# Fitting a two-helix minibinder to a DUF4219 protein

The surface this binder covers is mostly helical, a stretch of hydrophobic side chains bordered by lysines and arginines, with short loops alongside. It belongs to a DUF4219 domain-containing protein from Neocallimastix californiae, and the sequence shown may be just one domain of it.

Target: MSINNNENIISSNKFLNGSNYRIWYDSIKTVVEQLELEEYLEKDVVQELYDNDPTNIEAIKKAKRENKRVRLIIINSITPKIHEDIRGIEAASAIIESLKTEYNSEANDLTQWINKLTTIKARTENEIPTTCKKMIKIFSNMKEAKAPMEEKEKVKYFLRALPTSYKSKFILDSDIIVDSLYNKIKEDLKL

The starting design is a minibinder of 65 residues: MSDEELEQEALDKLLEIMVRGHRLLDEYADEFDDDELDDLLERFFREVRERIIREFERRRRRRRR

Folding the sequences together gives this model.
């Protein structure tokens, strides 16, 4: 069991386990997009094709296969207990909606995002670009969830994530914003 | 490495293998019928998932010592 004090909401894995829906979903969506099957997360493609033209047998068959592929990705990324909750649901989009309804709460999302922000750090200069992108994504997710982080707080987390020797390179205005700081970092690293 | 980082690595590895598995089977789709492909994928990914979870748990236990 990790740190297991009350501050560690993610207990033992990134598989969907009741407290990490948004992080889990972002990982699933990224993979499904690589396969160009993301519409199966958003709507019941099989039903839509059937409703439009039930005689379009080949398109419906293809959609059933593709839906099964997305379903398989989802099933292998959840615990057996959660798998029982969605047993019998065929459409991948309906599975996602059921999991979202059950496991996506704004309080859990915010806690997960703050926890990640407190632990994200670039160990070397090579990790800085990836580290910055991860943090910017989290800030964007918070804004989309109607819980935007105050700009000075975003800068605090951003600077803390940098290697200590690296952040001493910058003499920063107290009014700096993340976008400006990130641009300075990209220019310094010749990105 | 923190427990969160180990968990994310395990999920990333599993998802990477799943993408590669799907792409590989698309390449061979004409050689198997759809039910055969689905069965192969299901068995393969179940085995891979179990191995990755076991390795993740082993690495977590070592870190706790």
């Amino acid at each position: 069991m990790s740190i297991n004090n009350n501050e560690n909401i993610i207990s033992s894995n990134k598989f969907l386990n009741g407290s990490n829906y948004r992080i889990w979903y972002d990982s699933i969506k990224t993979v499904v997009e690589q396969l160009e099957l993301e519409e199966y997360l958003e709507k019941d493609v099989v039903q839509e094709l059937y409703d439009n033209d039930p005689t379009n047998i080949e398109a419906i068959k293809k959609a059933k296969r593709e839906n099964k592929r997305v379903r398989l990705i989802i099933i292998n990324s959840i615990t057996p207990k959660i798998h029982e909750d969605i047993r019998g649901i065929e459409a991948a989009s309906a599975i996602i909606e059921s999991l979202k309804t059950e496991y996506n709460s704004e309080a859990n999302d915010l806690t997960q995002w703050i926890n990640k922000l407190t632990t994200i750090k670039a160990r070397t200069e090579n990790e800085i670009p990836t580290t910055c992108k991860k943090m910017i994504k989290i800030f964007s997710n918070m804004k989309e969830a109607k819980a935007p982080m105050e700009e000075k707080e975003k800068v605090k987390y951003f600077l803390r994530a940098l290697p200590t020797s690296y952040k001493s390179k910058f003499i920063l205005d107290s009014d700096i914003i993340v976008d400006s700081l990130y641009n300075k970092i990209k220019e310094d690293l010749k990105l | 490495m923190s427990d969160e980082e180990l968990e994310q690595e395990a999920l990333d590895k599993l998802l990477e293998i799943m993408v590669r598995g799907h792409r590989l089977l698309d390449e061979y789709a004409d050689e198997f019928d759809d039910d055969e492909l689905d069965d192969l994928l299901e068995r393969f990914f179940r085995e891979v998932r179990e191995r990755i979870i076991r390795e993740f748990e082993r690495r977590r236990r070592r870190r706790r010592r």

Every structure and outcome here comes from computational prediction, and none has been measured in an experiment. Each step makes one or two swaps in the working design, the best binder so far, and is judged against it.

## Around the target's F15 loop and K68

Q: Step 1 is L11M+R60D. Binder L11, in helix 1, rests against target F15, while R60, in helix 2, only grazes target M1 and S2. What happens?

A: The pair is computed to be unfavorable, and the starting design stays. The binder can no longer be placed reliably on the target. Either the more flexible methionine or the charge reversal could be responsible.

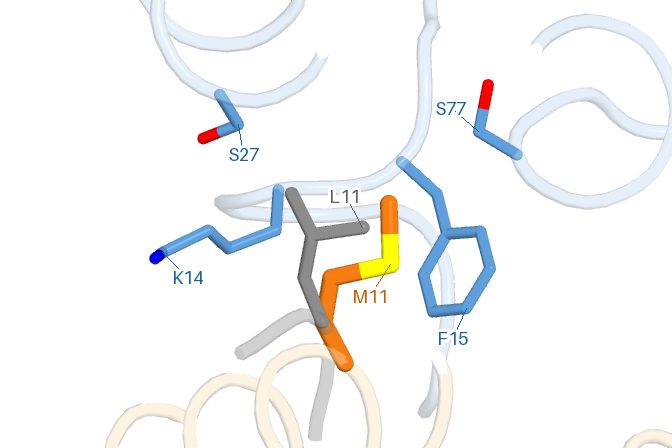
The L11M swap near target K14, F15, S27 and S77, with the old side chain gray, the new one orange and target residues blue. These views use one predicted model apiece and draw its polar contacts as dashes; the text follows the consensus of the predictions, so the two can differ.

Q: In helix 2, binder D38 lies against target K68 and forms a salt bridge with it. How does D38V fare in step 2?

A: It is computed to be about neutral and is not kept. The pose shifts, and valine only brushes target K68 and L72. This salt bridge seems dispensable, perhaps because exposed charges are already well served by water.

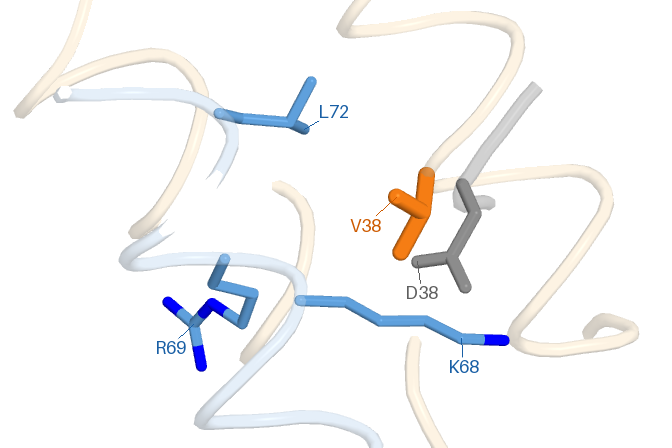
D38V beside target K68, R69 and L72.

Q: Binder L14, in helix 1, also leans on target F15. What does L14I do in step 3?

A: The swap is computed to be unfavorable and is dropped. No dependable pose emerges. Isoleucine is the same size as leucine but branches closer to the backbone, so shape may matter next to this ring.

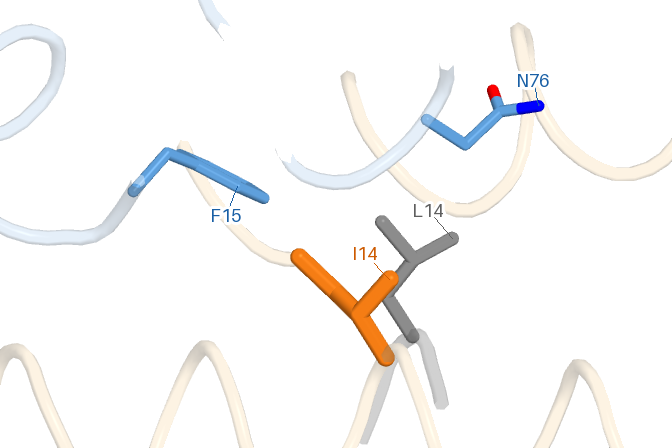
L14I with target F15 and N76.

## Helix 1 along the target's helices

Q: Step 4 is H22I. This helix 1 histidine sits against target L35, R69 and I73. How does isoleucine compare?

A: It is computed to be strongly favorable, and H22I enters the working design. The pose shifts, yet I22 meets the same partners. Target L35, I73 and the carbon stem of R69 make a largely nonpolar setting, which probably suits a hydrocarbon better than a polar ring.

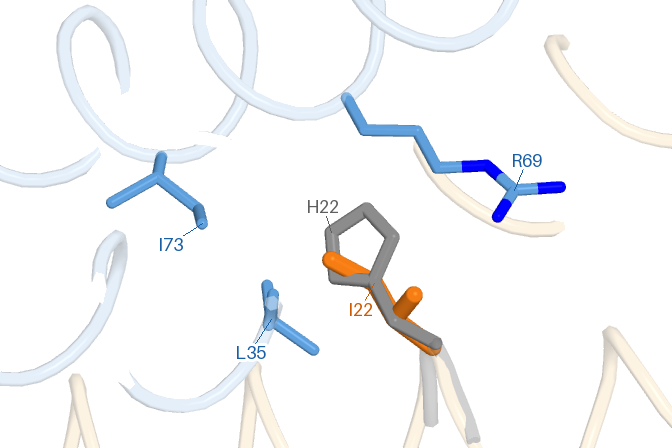
H22I among target L35, R69 and I73.

Q: Binder Q8, early in helix 1, now hydrogen bonds to target S27. What comes of Q8E in step 5?

A: The change is computed to be unfavorable, so Q8 stays. The binder moves, and E8 loses the bond, making only faint contact with target I23. Glutamine can both donate and accept hydrogen bonds, whereas charged glutamate only accepts, which may explain the loss.

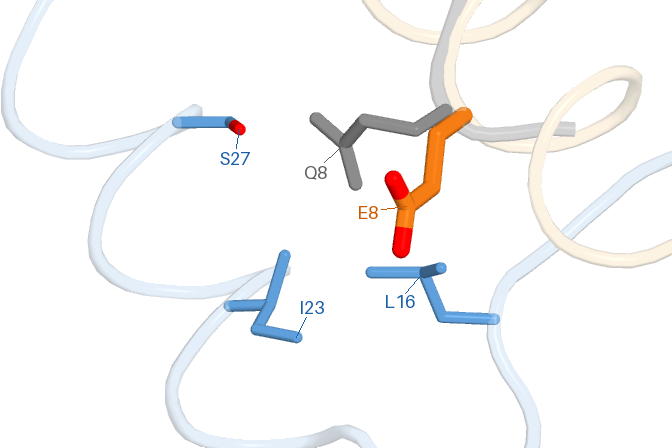
Q8E near target L16, I23 and S27.

Q: Binder E31, at the far end of helix 1, has no consistent target partner. Does E31L, step 6, change anything?

A: The computed effect is about neutral, and the swap is left out. Leucine finds no lasting contact either, so its hydrophobic surface apparently goes unused.

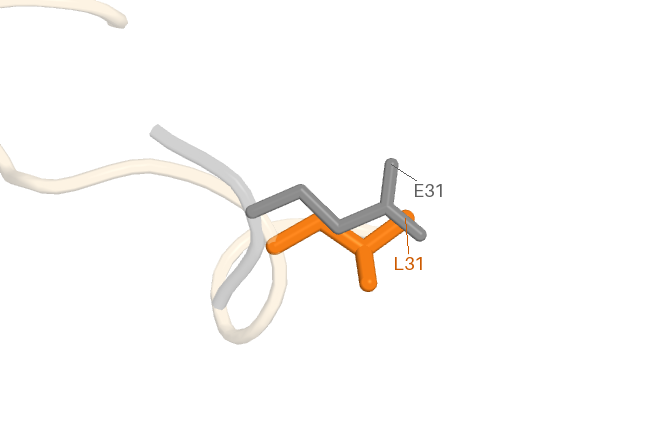
E31L, with no target residue close enough to draw.

Q: Step 7 is L15M, in the middle of helix 1, where leucine nestles against target S27, I28 and V31. What is the result?

A: Methionine is computed to be strongly unfavorable, and L15 remains. M15 keeps target V31 but trades S27 and I28 for S77. Elsewhere, binder E7 gains contact with target F15, and binder M18 with target L72. Leucine's compact, forked shape probably fills this spot better than a long, flexible chain.

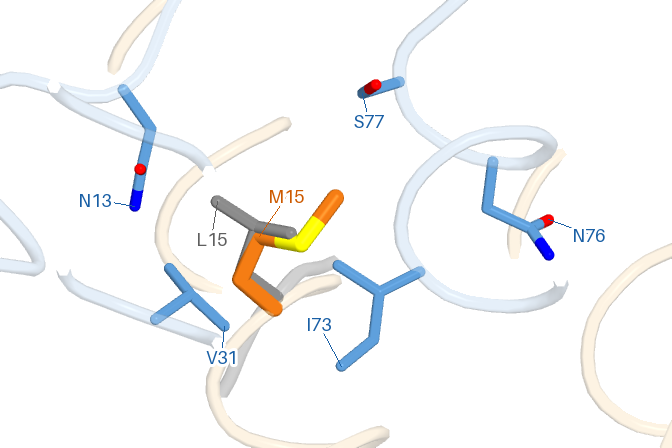
L15M, with the old binder laid onto the new pose, near target N13, V31, I73, N76 and S77.

## Both helices, from F15 to L72

Q: Step 8 combines L14R+E42D. Binder L14 contacts target F15, and E42, in helix 2, lies against target L72. How does the pair do?

A: Together they are computed to be strongly unfavorable, and both are discarded. The prediction yields no trustworthy pose. Arginine brings charge to a hydrophobic contact and aspartate shortens the reach toward L72. The effects cannot be separated, though step 3 suggests that position 14 is sensitive.

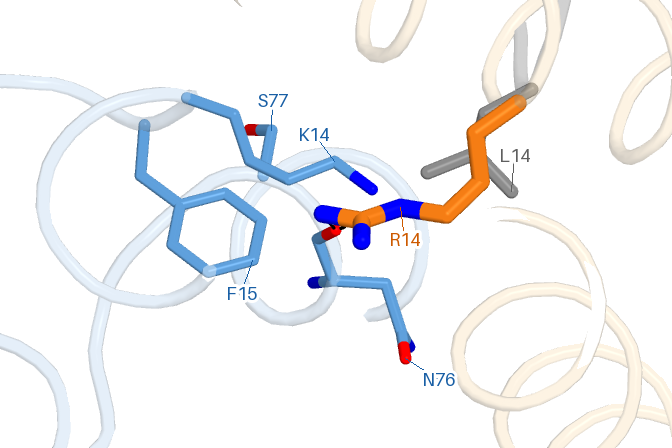
L14R near target K14, F15, N76 and S77.

Q: What about E42F alone, step 9, which replaces the glutamate touching target L72 with an aromatic ring?

A: This is computed to be unfavorable, so E42 stays. F42 still meets target L72, and binder L41 joins it. The contacts do not explain the decline, but a hydrophobic neighbor evidently does not guarantee that a hydrophobic swap will help.

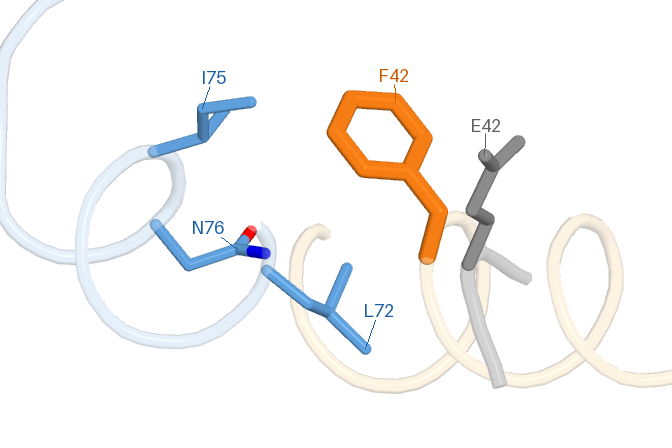
E42F beside target L72, I75 and N76.

Q: Step 10 is V19A+L37Q. Binder V19, in helix 1, touches target V31 and L35, while L37, in helix 2, just skims target R69. What follows?

A: The combination is computed to be favorable, and both swaps join the working design. A19 keeps only target L35, and Q37 hydrogen bonds to target R69. Binder D12 also gains a hydrogen bond to target S27, and binder R23 settles against target L35. Alanine may let helix 1 sit closer, and glutamine offers the arginine a polar partner, but neither can be credited alone.

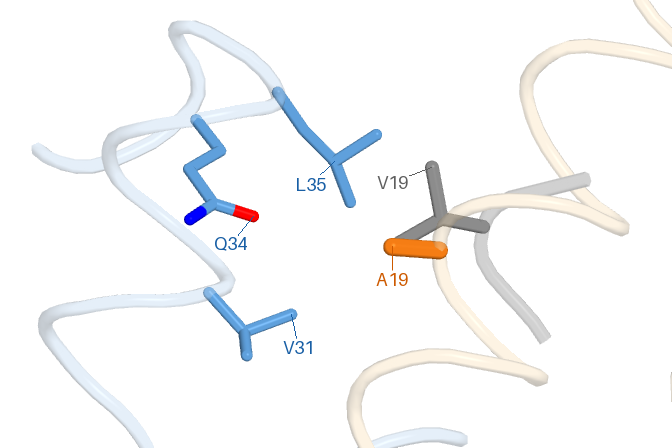
V19A next to target V31, Q34 and L35.

Q: Step 11 tries L11M+F45Y. Binder L11 now contacts target F15 and S77, and F45, in helix 2, rests on target L72. How does this turn out?

A: These swaps are computed to be strongly unfavorable and are not adopted. M11 keeps target F15 and exchanges S77 for W24, while Y45 stays on L72. Methionine's flexibility or a poorly accommodated tyrosine hydroxyl could be the cost. L11M has now been in two losing pairs, but has not been tested alone.

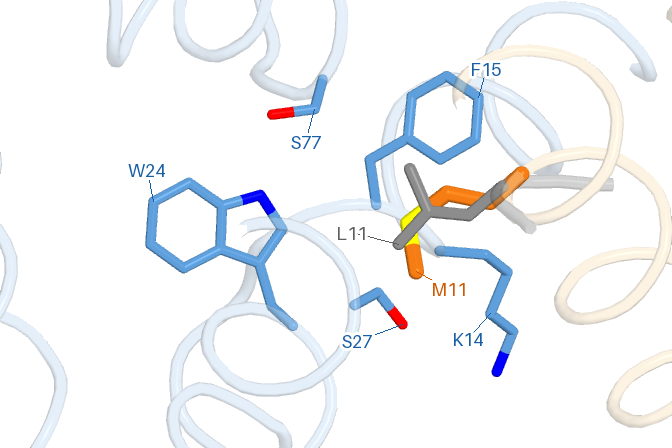
L11M among target K14, F15, W24, S27 and S77.

## The S27 patch and the periphery

Q: Binder D12, in helix 1, hydrogen bonds to target S27. What does D12E, one carbon longer, bring in step 12?

A: It is computed to be favorable and becomes part of the working design. E12 loses the bond and only grazes S27, so the contacts do not account for the gain. Glutamate generally suits helices better than aspartate, which might steady helix 1.

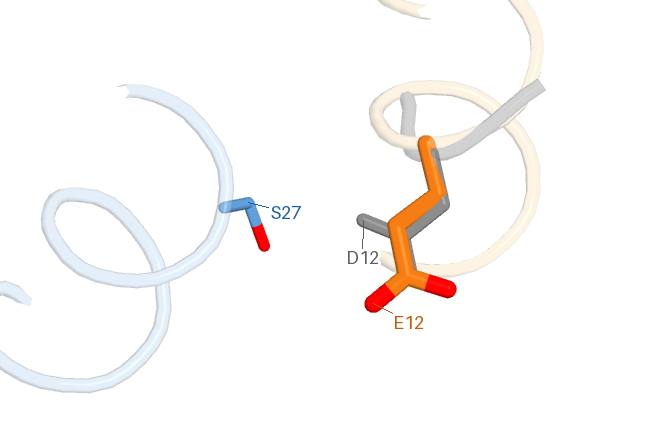
D12E beside target S27.

Q: Step 13 is L15F+F45Y. Binder L15 sits against target S27, I28 and V31, and F45 against target L72. What is the effect?

A: The computed result is strongly unfavorable, and neither swap is kept. The binder has no reliable placement. A ring may be too bulky at position 15, consistent with the shape preference suggested by step 7. F45Y was also in step 11, however, so it remains a suspect.

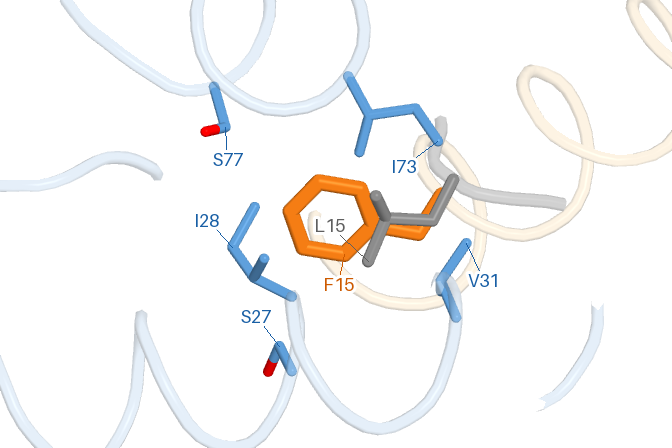
L15F near target S27, I28, V31, I73 and S77.

Q: Late in helix 2, binder E57 lies against target I9. How does E57I do in step 14?

A: It is computed to make little difference, so E57 stays. I57 keeps the I9 contact. Binder E7 picks up target F15, while binder L11 loses target W24. At this edge, glutamate's carbon stem may already provide enough contact.

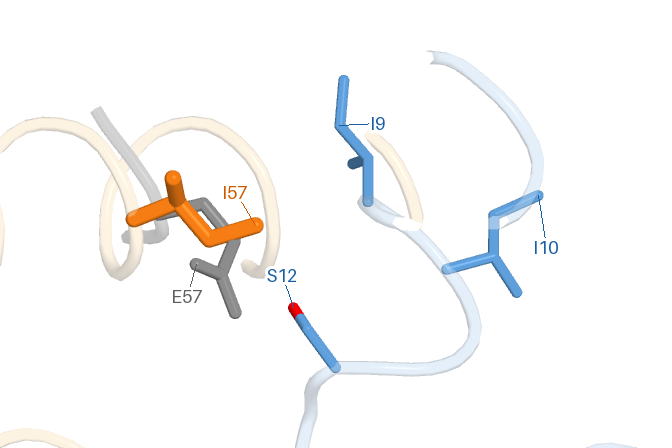
E57I near target I9, I10 and S12.

Q: Binder K13, in helix 1, makes no persistent contact with the target. What does K13R do in step 15?

A: The swap is computed to be about neutral and is not carried forward. Arginine keeps the positive charge and likewise finds no steady partner.

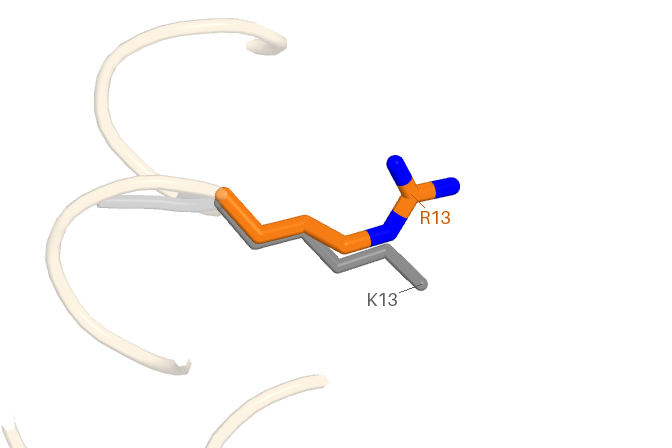
K13R, with no target residue near enough to show.

## The whole interface

The best design carries D12E+V19A+H22I+L37Q. It is computed to be far more favorable than the start, and its interface is predicted with confidence.

Final design: MSDEELEQEALEKLLEIMARGIRLLDEYADEFDDDEQDDLLERFFREVRERIIREFERRRRRRRR

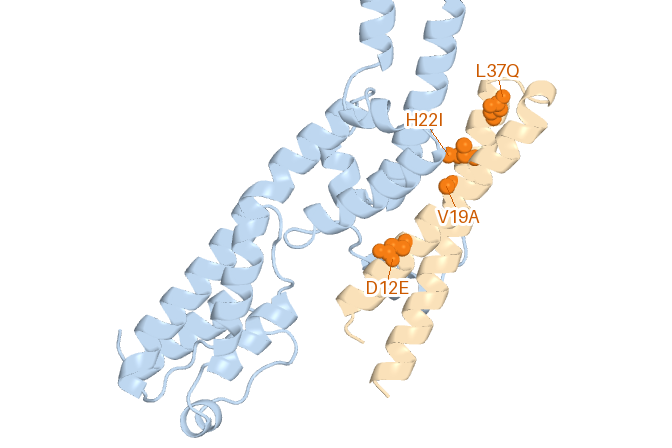
The final complex, with the target pale blue, the binder pale orange and side chains that differ from the start as orange spheres.

The predictions favor a hydrophobic stripe along binder helix 1: L11 and L14 against target F15, L15 against target S27, I28 and V31, and I22 against target L35, R69 and I73. Isoleucine in place of histidine at 22 gives the largest computed gain, and leucine is preferred over isoleucine at 14 and methionine at 15. Binder M18, against target I73 and N76, completes the stripe but is never varied. On helix 2, F45 covers target L72, and the untested I53 meets target I10, N13 and F15.

Around this core, the predictions favor neutral Q8 for target S27, glutamate over aspartate at 12, and a small A19 together with a Q37 that bonds to target R69. Binder D26 pairs with target R69, D34 with target K61 and R65, and R49 bonds to the backbone of target N76. These go untested, and the neutral loss of the D38 salt bridge cautions against assuming each is essential.

The predictions argue against reshaping the leucines at 14 and 15, and against glutamate at 8 or phenylalanine at 42. L11M, L14R, L15F, E42D, F45Y and R60D warrant caution, though they appear only in losing pairs. The swaps tried at binder positions 13, 31 and 57 offer no computed gain.